Target: catalase peroxidase

Target sequence: MESFAVLEPAADGFRNYLKTRFSVSAEDLLVDRAQLLTLTAPEMTVLIGGMRVLGANVGGSQHGVFTERPETLTNDFFVNLLDIGTEWKPVSEADGVYEGRDRATGEVKWTGTRVDLIFGSNSQLRAIAEVYACEDSQQKFLHDFVAAWNKVMNLDRFDLA

Starting binder: EEDFDDDREDSGFQQFRRLLQLLSGDDDPDDEEAFEKVFKRFVRAAARALKDNGEDFNFRAWLRFLERE

Modelled complex:
């Protein structure tokens, strides 16, 4: 609908389409993308944790790569995110960047984004992340990651010879 | 014909590409070679990890998908 300066019967009514002046956060965009991929919350969780440790970051970013074994498919993302020995603090709240520091030494070990830390702060996603952070969950993580990955990649399968 | 179209809802590959870009915080839609390099490395690492853990999964369908002309 085009705006007409002469006809504004309720200028704040229609032009207050800008009333929805909330900004879309990166974590909200993540949930939207998961829905477009038809992912459930557990499927989104394992997929992201696996993608992060495998270095599936475009542009060389290291945010969310919470592992000392990059390119090895492990549950390290969840273990290290939730490690009680790590203190998470914002570096740039405007950009949503966080540092994970060793509590004993103060040394920076990790960097992450709001997208990564939602798995520690959101009550439902935290509960899922805690399942995958358990030391006996490595096999469950692997199976669930493969299932979520196959689900996403089968969205484009058409004809196989 | 061109691989892009206006109806992006039909391509799971493009939706996955947008997810990768969101995770990286880099919104460069023209860097397809960087995306493919990461994607191929990711698929190979996943296949190796599952093989090393003795898990069965049908990653061969993925290899055939990646080999399509």

All structures and effects on binding described here were predicted by computation, and none was measured in an experiment.

## Trial 1

Ala49Met and Trp62Leu changed a binder alanine that touched the target's Leu73 and a tryptophan that lay against Trp149 and Met153 while hydrogen bonding to Asn150. The pair was expected to hurt binding and was dropped. The variant could not be placed reliably. Leucine has neither tryptophan's broad ring nor its hydrogen bond donor, a plausible cost, though the methionine may also have contributed.

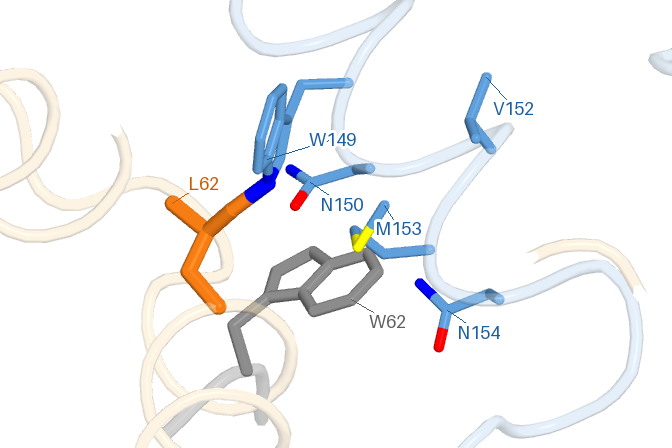
Trp62Leu near the target's Trp149, Asn150 and Met153, with the old side chain gray, the new one orange and target residues blue. The close-ups each come from a single predicted structure, whose polar contacts are dashed; a bond that most other predictions lack is treated as absent in the text.

## Trial 2

Ala46Ile and Ala49Ile enlarged alanines on the binder's second helix, the first grazing the target's Leu54 and Phe145, the second touching Leu73. Little change in binding was expected, and the starting binder remained the working design. Ile46 reached Phe145 and Trp149, and Ile49 kept Leu73. Elsewhere, binder Asn53 left target Leu142 and binder Glu55 lost its hydrogen bond to His143, perhaps cancelling the gain.

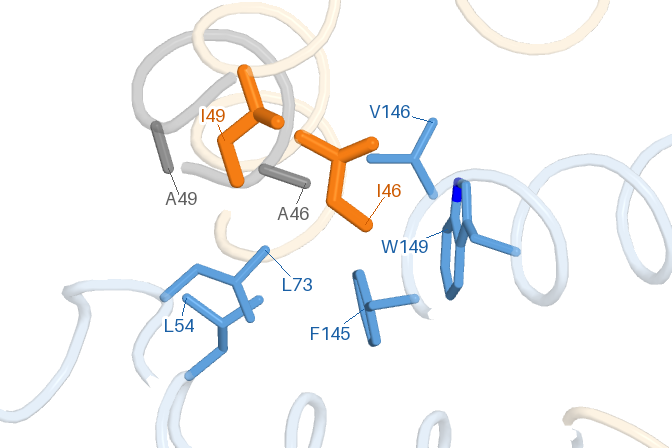
Ala46Ile and Ala49Ile with the target's Leu54, Leu73, Phe145 and Trp149.

## Trial 3

Binder Gly12 made a backbone hydrogen bond to the target's Asp156, while binder Arg41 bonded to the Gly55 backbone and formed a salt bridge with Glu71. Gly12Tyr and Arg41Tyr together were expected to hurt, and neither was kept. No dependable binding mode emerged. Tyrosine cannot replace arginine's charge, and a ring at position 12 may have been crowded.

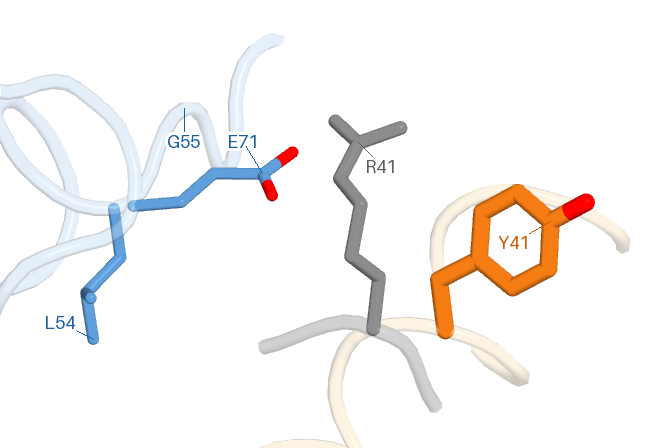
Arg41Tyr, laid onto the earlier pose, near the target's Gly55 and Glu71.

## Trial 4

Ala49Met returned with Trp62Phe, again altering the contacts with the target's Leu73 and with Trp149, Asn150 and Met153. This combination was also expected to hurt and was set aside. Its placement was uncertain. Phenylalanine is aromatic but cannot donate a hydrogen bond to Asn150. Since both Trp62 variants carried Met49, however, the methionine could equally explain both results.

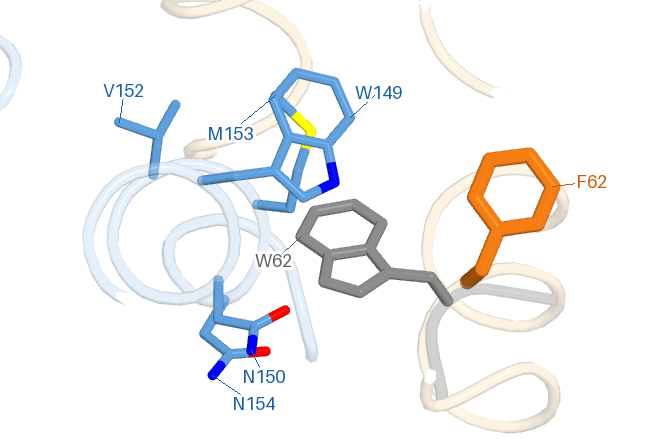
Trp62Phe, laid onto the earlier pose, beside the target's Trp149, Asn150 and Met153.

## Trial 5

On the binder's first helix, Ser11Arg replaced a serine that only brushed the target's Asp156, and Leu22Met a leucine resting on Leu29 and Leu30. The pair was expected to help, and it entered the working design.

The binder shifted, with Arg11 against Asp156 and Met22 among Leu30, Arg33, Ala34, Leu39, Met44 and Ile48. Binder Gln15 moved from the target's Leu36 and Leu37 to Val152 and Met153, and binder Gly12 lost its hydrogen bond. Flexible methionine may have fitted the largely nonpolar pocket better, while arginine suited an acidic neighbor; their effects were not separated.

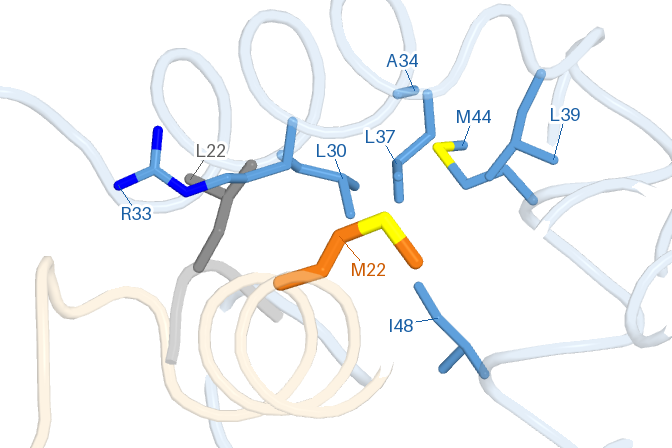
Leu22Met among the target's Leu30, Arg33, Leu39, Met44 and Ile48, with the old binder laid onto the new pose.

## Trial 6

Arg18Gln and Ala45Pro altered binder residues touching the target's Leu37 and Glu71, respectively. They were expected to hurt badly and were discarded. The model found no convincing placement. Proline lacks the backbone hydrogen that a helix needs, so distortion of the second helix was a likely cause, although Gln18 was not tested alone.

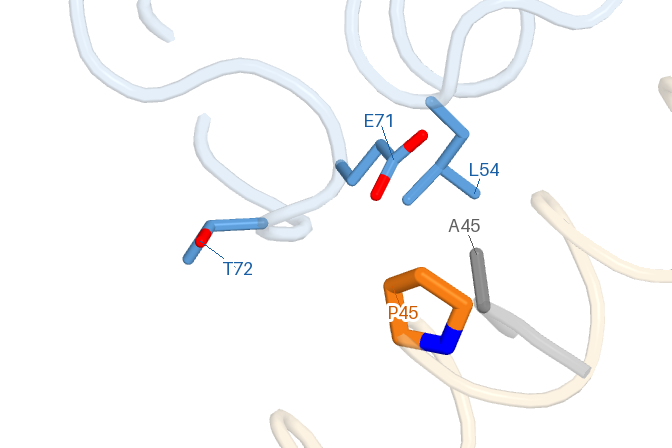
Ala45Pro near the target's Leu54, Glu71 and Thr72.

## Trial 7

The single mutation Asn53Asp put a negative charge on a binder residue lying against the target's Leu142. It was expected to hurt, so Asn53 stayed. The complex became uncertain. The side chains are nearly the same shape, suggesting a cost for holding a charge beside leucine or for losing the amide's hydrogen bond donor.

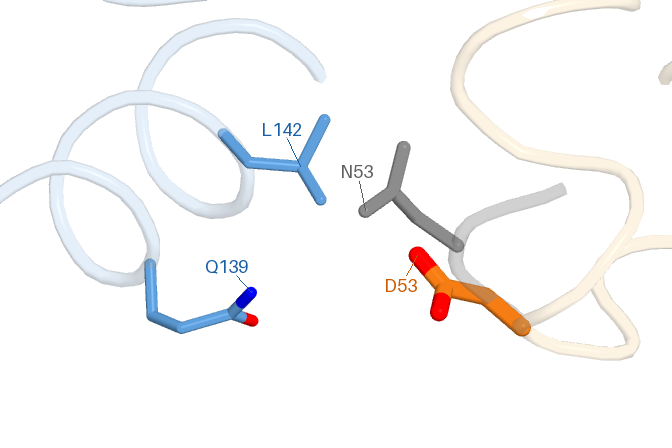
Asn53Asp, laid onto the earlier pose, near the target's Gln139 and Leu142.

## Trial 8

Arg41Met and Glu55Phe replaced binder side chains that hydrogen bonded to the target's Gly55 backbone and His143, respectively. Expected to hurt binding, the pair was left behind. Met41 found no lasting partner, and Phe55 settled against Gln139 and Leu142. The binder shifted, pulling its Arg11 from Asp156 and its Gln15 from Val152 and Met153. The new nonpolar contact apparently did not repay these losses.

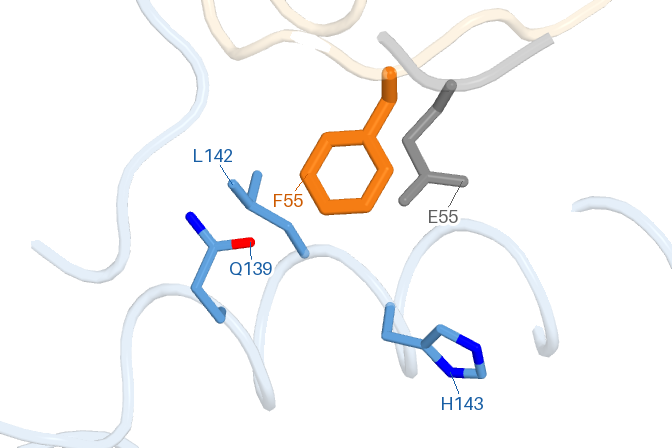
Glu55Phe with the target's Gln139, Leu142 and His143.

## Trial 9

Binder Leu19 sat among the target's Leu37, Met51, Trp149 and Val152, and binder Leu20 covered Ala56 and Val58. Leu19Glu with Leu20Glu was expected to hurt severely, and both leucines were retained. No reliable complex was obtained. Burying carboxylates on this greasy surface would strip them of water without supplying a countercharge.

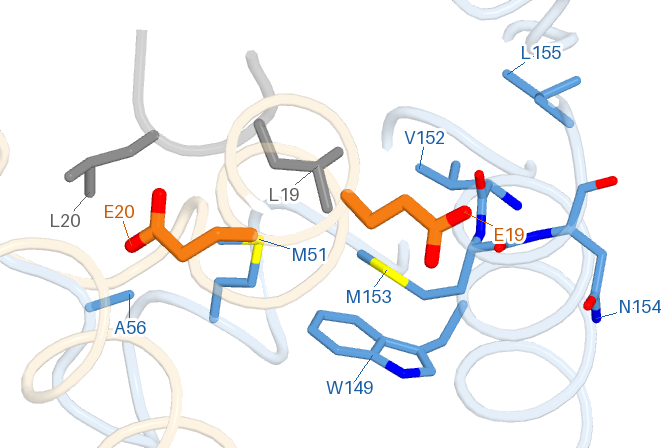
Leu19Glu and Leu20Glu, laid onto the earlier pose, near the target's Met51, Ala56, Trp149 and Val152.

## Trial 10

Arg8Tyr removed a binder charge close to the target's similarly charged Arg157. It came with Leu23Gly, at a leucine that touched Ile48, Met51, Arg52 and Ala56 and made a backbone hydrogen bond to Arg52. The two were expected to hurt greatly and were not adopted. The binder's position became doubtful. Glycine probably left a gap and loosened the helix, outweighing any relief of repulsion.

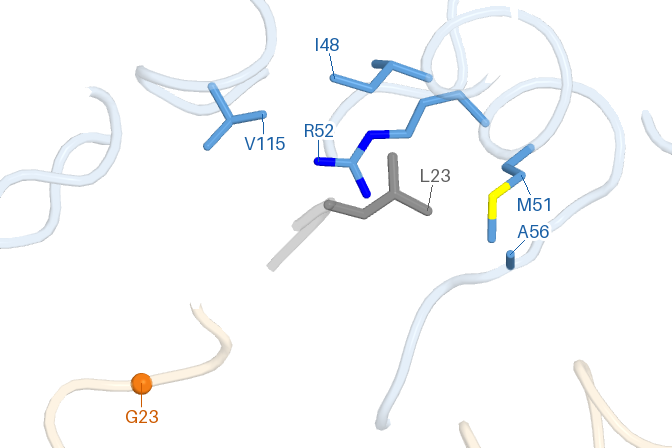
Leu23Gly, laid onto the earlier pose, beside the target's Ile48, Met51, Arg52 and Ala56.

## Trial 11

Leu23Gln changed that same leucine, and Ser24Glu replaced a neighboring binder serine that by then had no consistent target contact. This pair was expected to help and was carried forward.

Gln23 stayed against the target's Met51 and Arg52 and hydrogen bonded to the Ala56 backbone. Glu24 formed a salt bridge with Arg52 and touched Val58, which binder Pro29 now also reached. This partly polar patch seemed to reward side chains long enough both to cover it and to bond with it, though neither mutation could be credited alone.

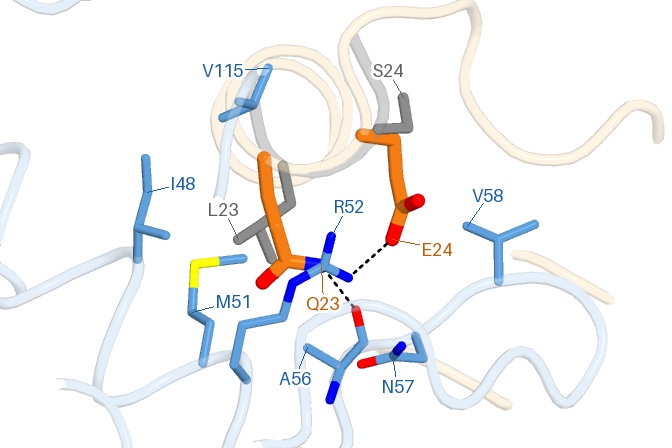
Leu23Gln and Ser24Glu with the target's Met51, Arg52, Ala56 and Val58.

## Trial 12

Leu19Ser and Phe39Thr shrank binder residues that both touched the target's Trp149, with Leu19 also meeting Leu37, Met51 and Val152. The change was expected to hurt a great deal and was rejected. The variant had no well-defined placement. Small polar side chains presumably left the hydrophobic center poorly covered.

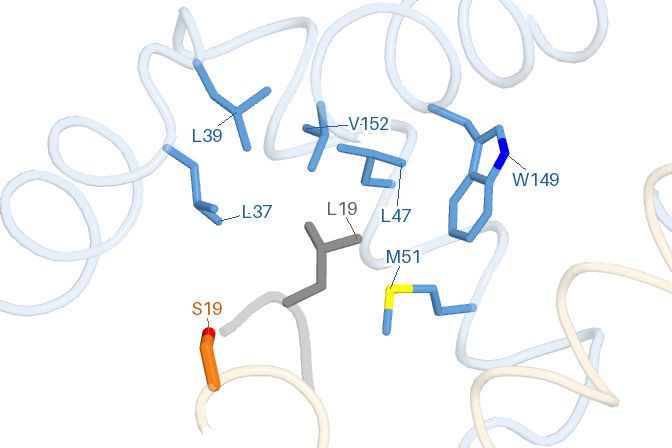
Leu19Ser, laid onto the earlier pose, near the target's Leu37, Met51, Trp149 and Val152.

## Trial 13

Leu20Ile altered the binder's contact with the target's Ala56 and Val58, and Phe59Leu its contact with Phe145 and Trp149. Together they were expected to hurt substantially, leaving the working design unchanged. No trustworthy arrangement was found. Both mutations preserved nonpolar character, so shape may have mattered: isoleucine branches closer to the backbone, and leucine lacks a ring.

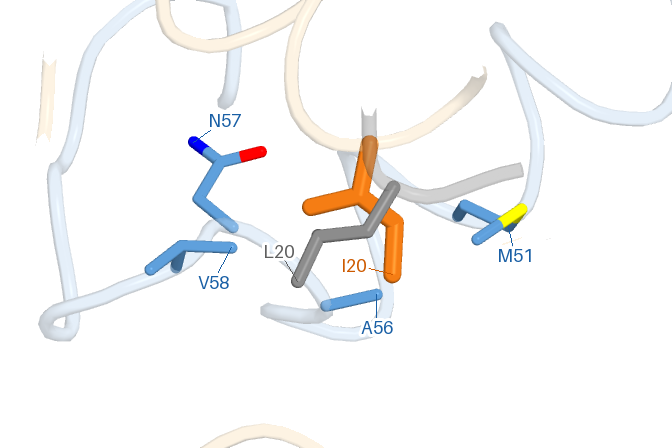
Leu20Ile near the target's Met51, Ala56 and Val58.

## Trial 14

Binder Arg11 now formed a salt bridge with the target's Asp156, and binder Leu50 touched Leu73 and Val146. Arg11Met and Leu50Ile were expected to hurt considerably and went no further. The model could not settle on a complex. Loss of the charge pair, a poorer fit of isoleucine, or both could have been responsible.

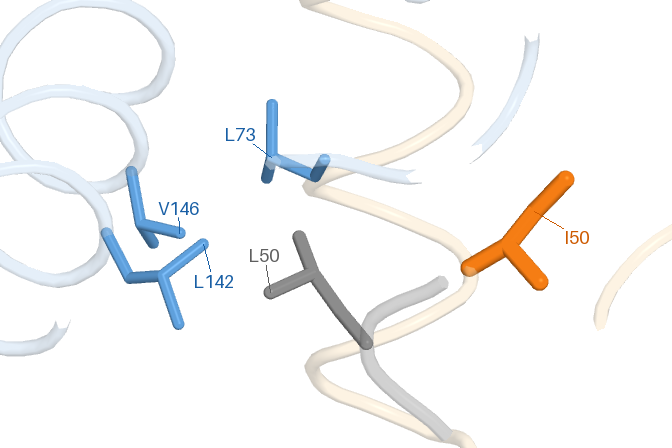
Leu50Ile, laid onto the earlier pose, near the target's Leu73, Leu142 and Val146.

## Trial 15

Arg11Leu again replaced the partner of the target's Asp156, this time with Ala45Met, at an alanine touching Leu54 and Glu71. These too were expected to hurt badly and were dropped. Leu11 lay against the target's Arg157, Met45 kept only Glu71, and binder Gln15 lost its hydrogen bond to the Val152 backbone. Both nonpolar replacements of Arg11 were consistent with a useful charge there, but each had a companion mutation.

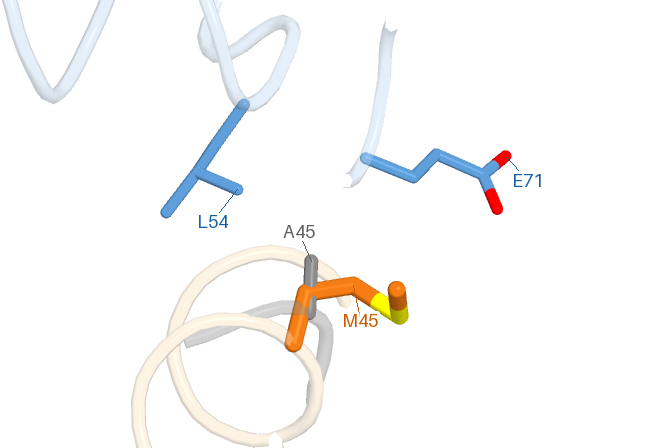
Ala45Met beside the target's Leu54 and Glu71.

## Trial 16

Val38Ser changed a binder valine resting on the target's Ala56, and Ala46Val an alanine just reaching Leu54. The pair was expected to hurt and was not kept. Ser38 made no stable contact, while Val46 touched Phe145. Binder Leu19, Pro29 and Ala45 lost the target's Leu37, Val58 and Glu71, respectively. Because the larger Ile46 had been tolerated in trial 2, the loss of Val38 was the likelier cause.

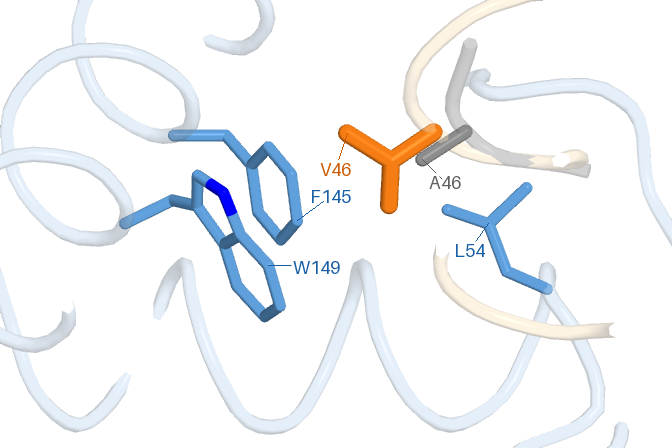
Ala46Val near the target's Leu54, Phe145 and Trp149.

## Trial 17

Arg18Glu reversed the charge of a binder residue lying against the target's Leu37. On its own it was expected to help greatly, and it joined the working design.

Glu18 kept the Leu37 contact and formed a salt bridge with the target's Arg33. Binder Phe39 also gained Met153, and binder Val43 gained Trp149. Turning a likely repulsion from Arg33 into an attraction probably seated the binder better. The neutral Gln18 of trial 6 could not have formed this bridge, and it had been paired with a proline.

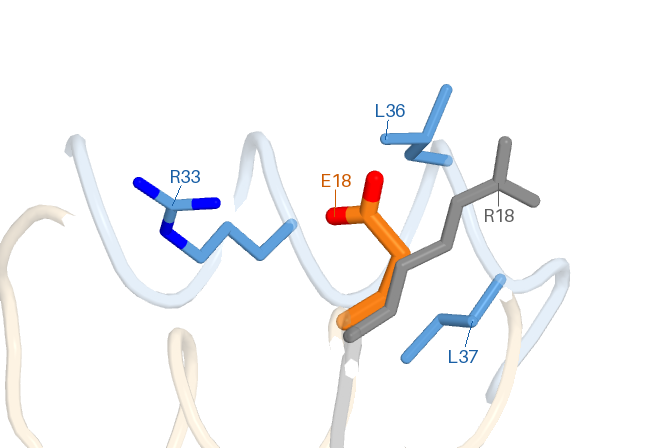
Arg18Glu with the target's Arg33, Leu36 and Leu37.

## Trial 18

Val38Lys put a long, charged side chain where the binder touched the target's Ala56. This lone mutation was expected to hurt severely, so valine stayed. Lys38 lay along Asn57 and bonded to its backbone, while binder Arg41 lost its own bond to that backbone. Binder Phe16 lost Met51 and Phe39 lost Met153, despite some gains elsewhere. As with serine, the result suggested that Ala56 was better covered by a compact nonpolar group.

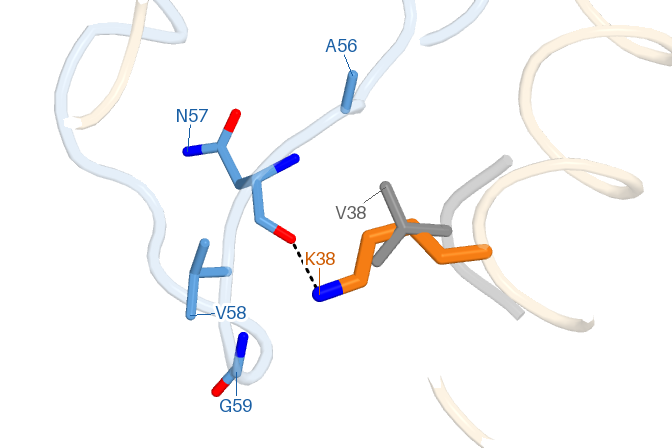
Val38Lys near the target's Ala56, Asn57 and Val58.

## Trial 19

Gln15Asn shortened a binder residue that touched the target's Val152 and bonded to its backbone. Phe42Val removed a ring surrounded by Met51, Leu54, Ala56, Phe145 and Trp149. The combination was expected to hurt greatly and was discarded. Asn15 kept Val152 and added a bond to the Leu155 backbone, but Val42 no longer reached Met51 or Ala56, and binder Phe16 also lost Met51. An underfilled pocket was the more plausible explanation.

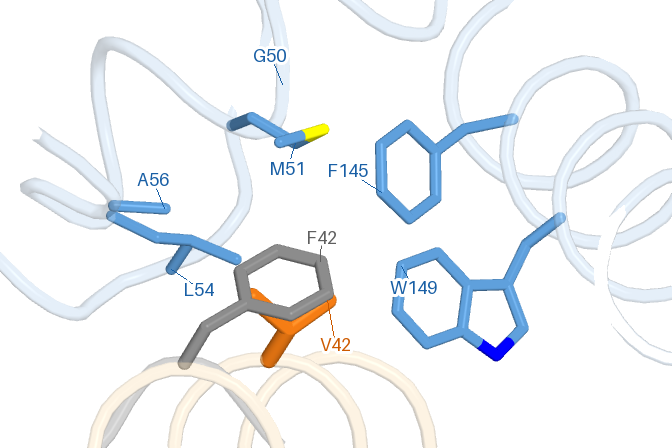
Phe42Val among the target's Met51, Leu54, Ala56, Phe145 and Trp149.

## Final design and target preferences

The best design came from trial 17 and carried Ser11Arg, Arg18Glu, Leu22Met, Leu23Gln and Ser24Glu. Its interface was modelled with confidence, and it was predicted to bind far better than the starting binder.

Final sequence: EEDFDDDREDRGFQQFRELLQMQEGDDDPDDEEAFEKVFKRFVRAAARALKDNGEDFNFRAWLRFLERE

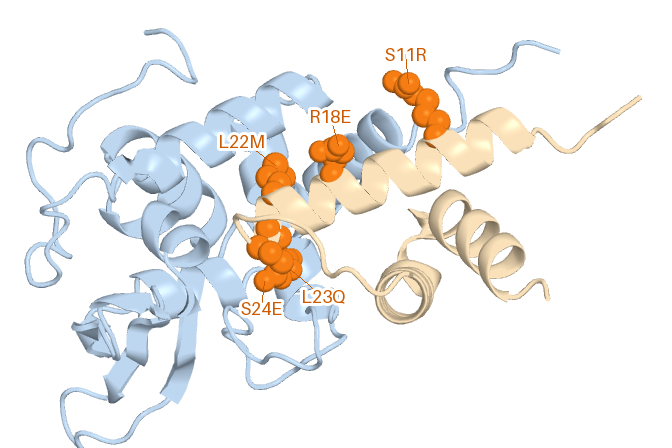
The final complex, with the target pale blue, the binder pale orange and side chains that differ from the start as orange spheres.

The predictions favored large nonpolar side chains at binder positions 16, 19, 39, 42, 59 and 62, covering the target's Met51, Phe145, Trp149 and Met153. Around them, binder Met22 filled the pocket by Met44 and Ile48, Leu20 and Val38 covered Val58 and Ala56, and Leu50 met Leu73 and Val146.

At the rim, they favored matched polar partners: binder Glu18 and Glu24 for the target's Arg33 and Arg52, and binder Gln15, Gln23 and Arg41 for exposed backbone at Val152, Ala56 and Gly55. Arg11 appeared worth keeping, although its contact with Asp156 was absent from the final model. Only the benefit of Glu18 was shown in isolation.

The predictions argued against charge at binder positions 38 and 53. Less directly, through paired mutations, they disfavored smaller or charged residues in the hydrophobic center, proline or glycine in the contacting helices, and leucine-to-isoleucine swaps at positions 20 and 50.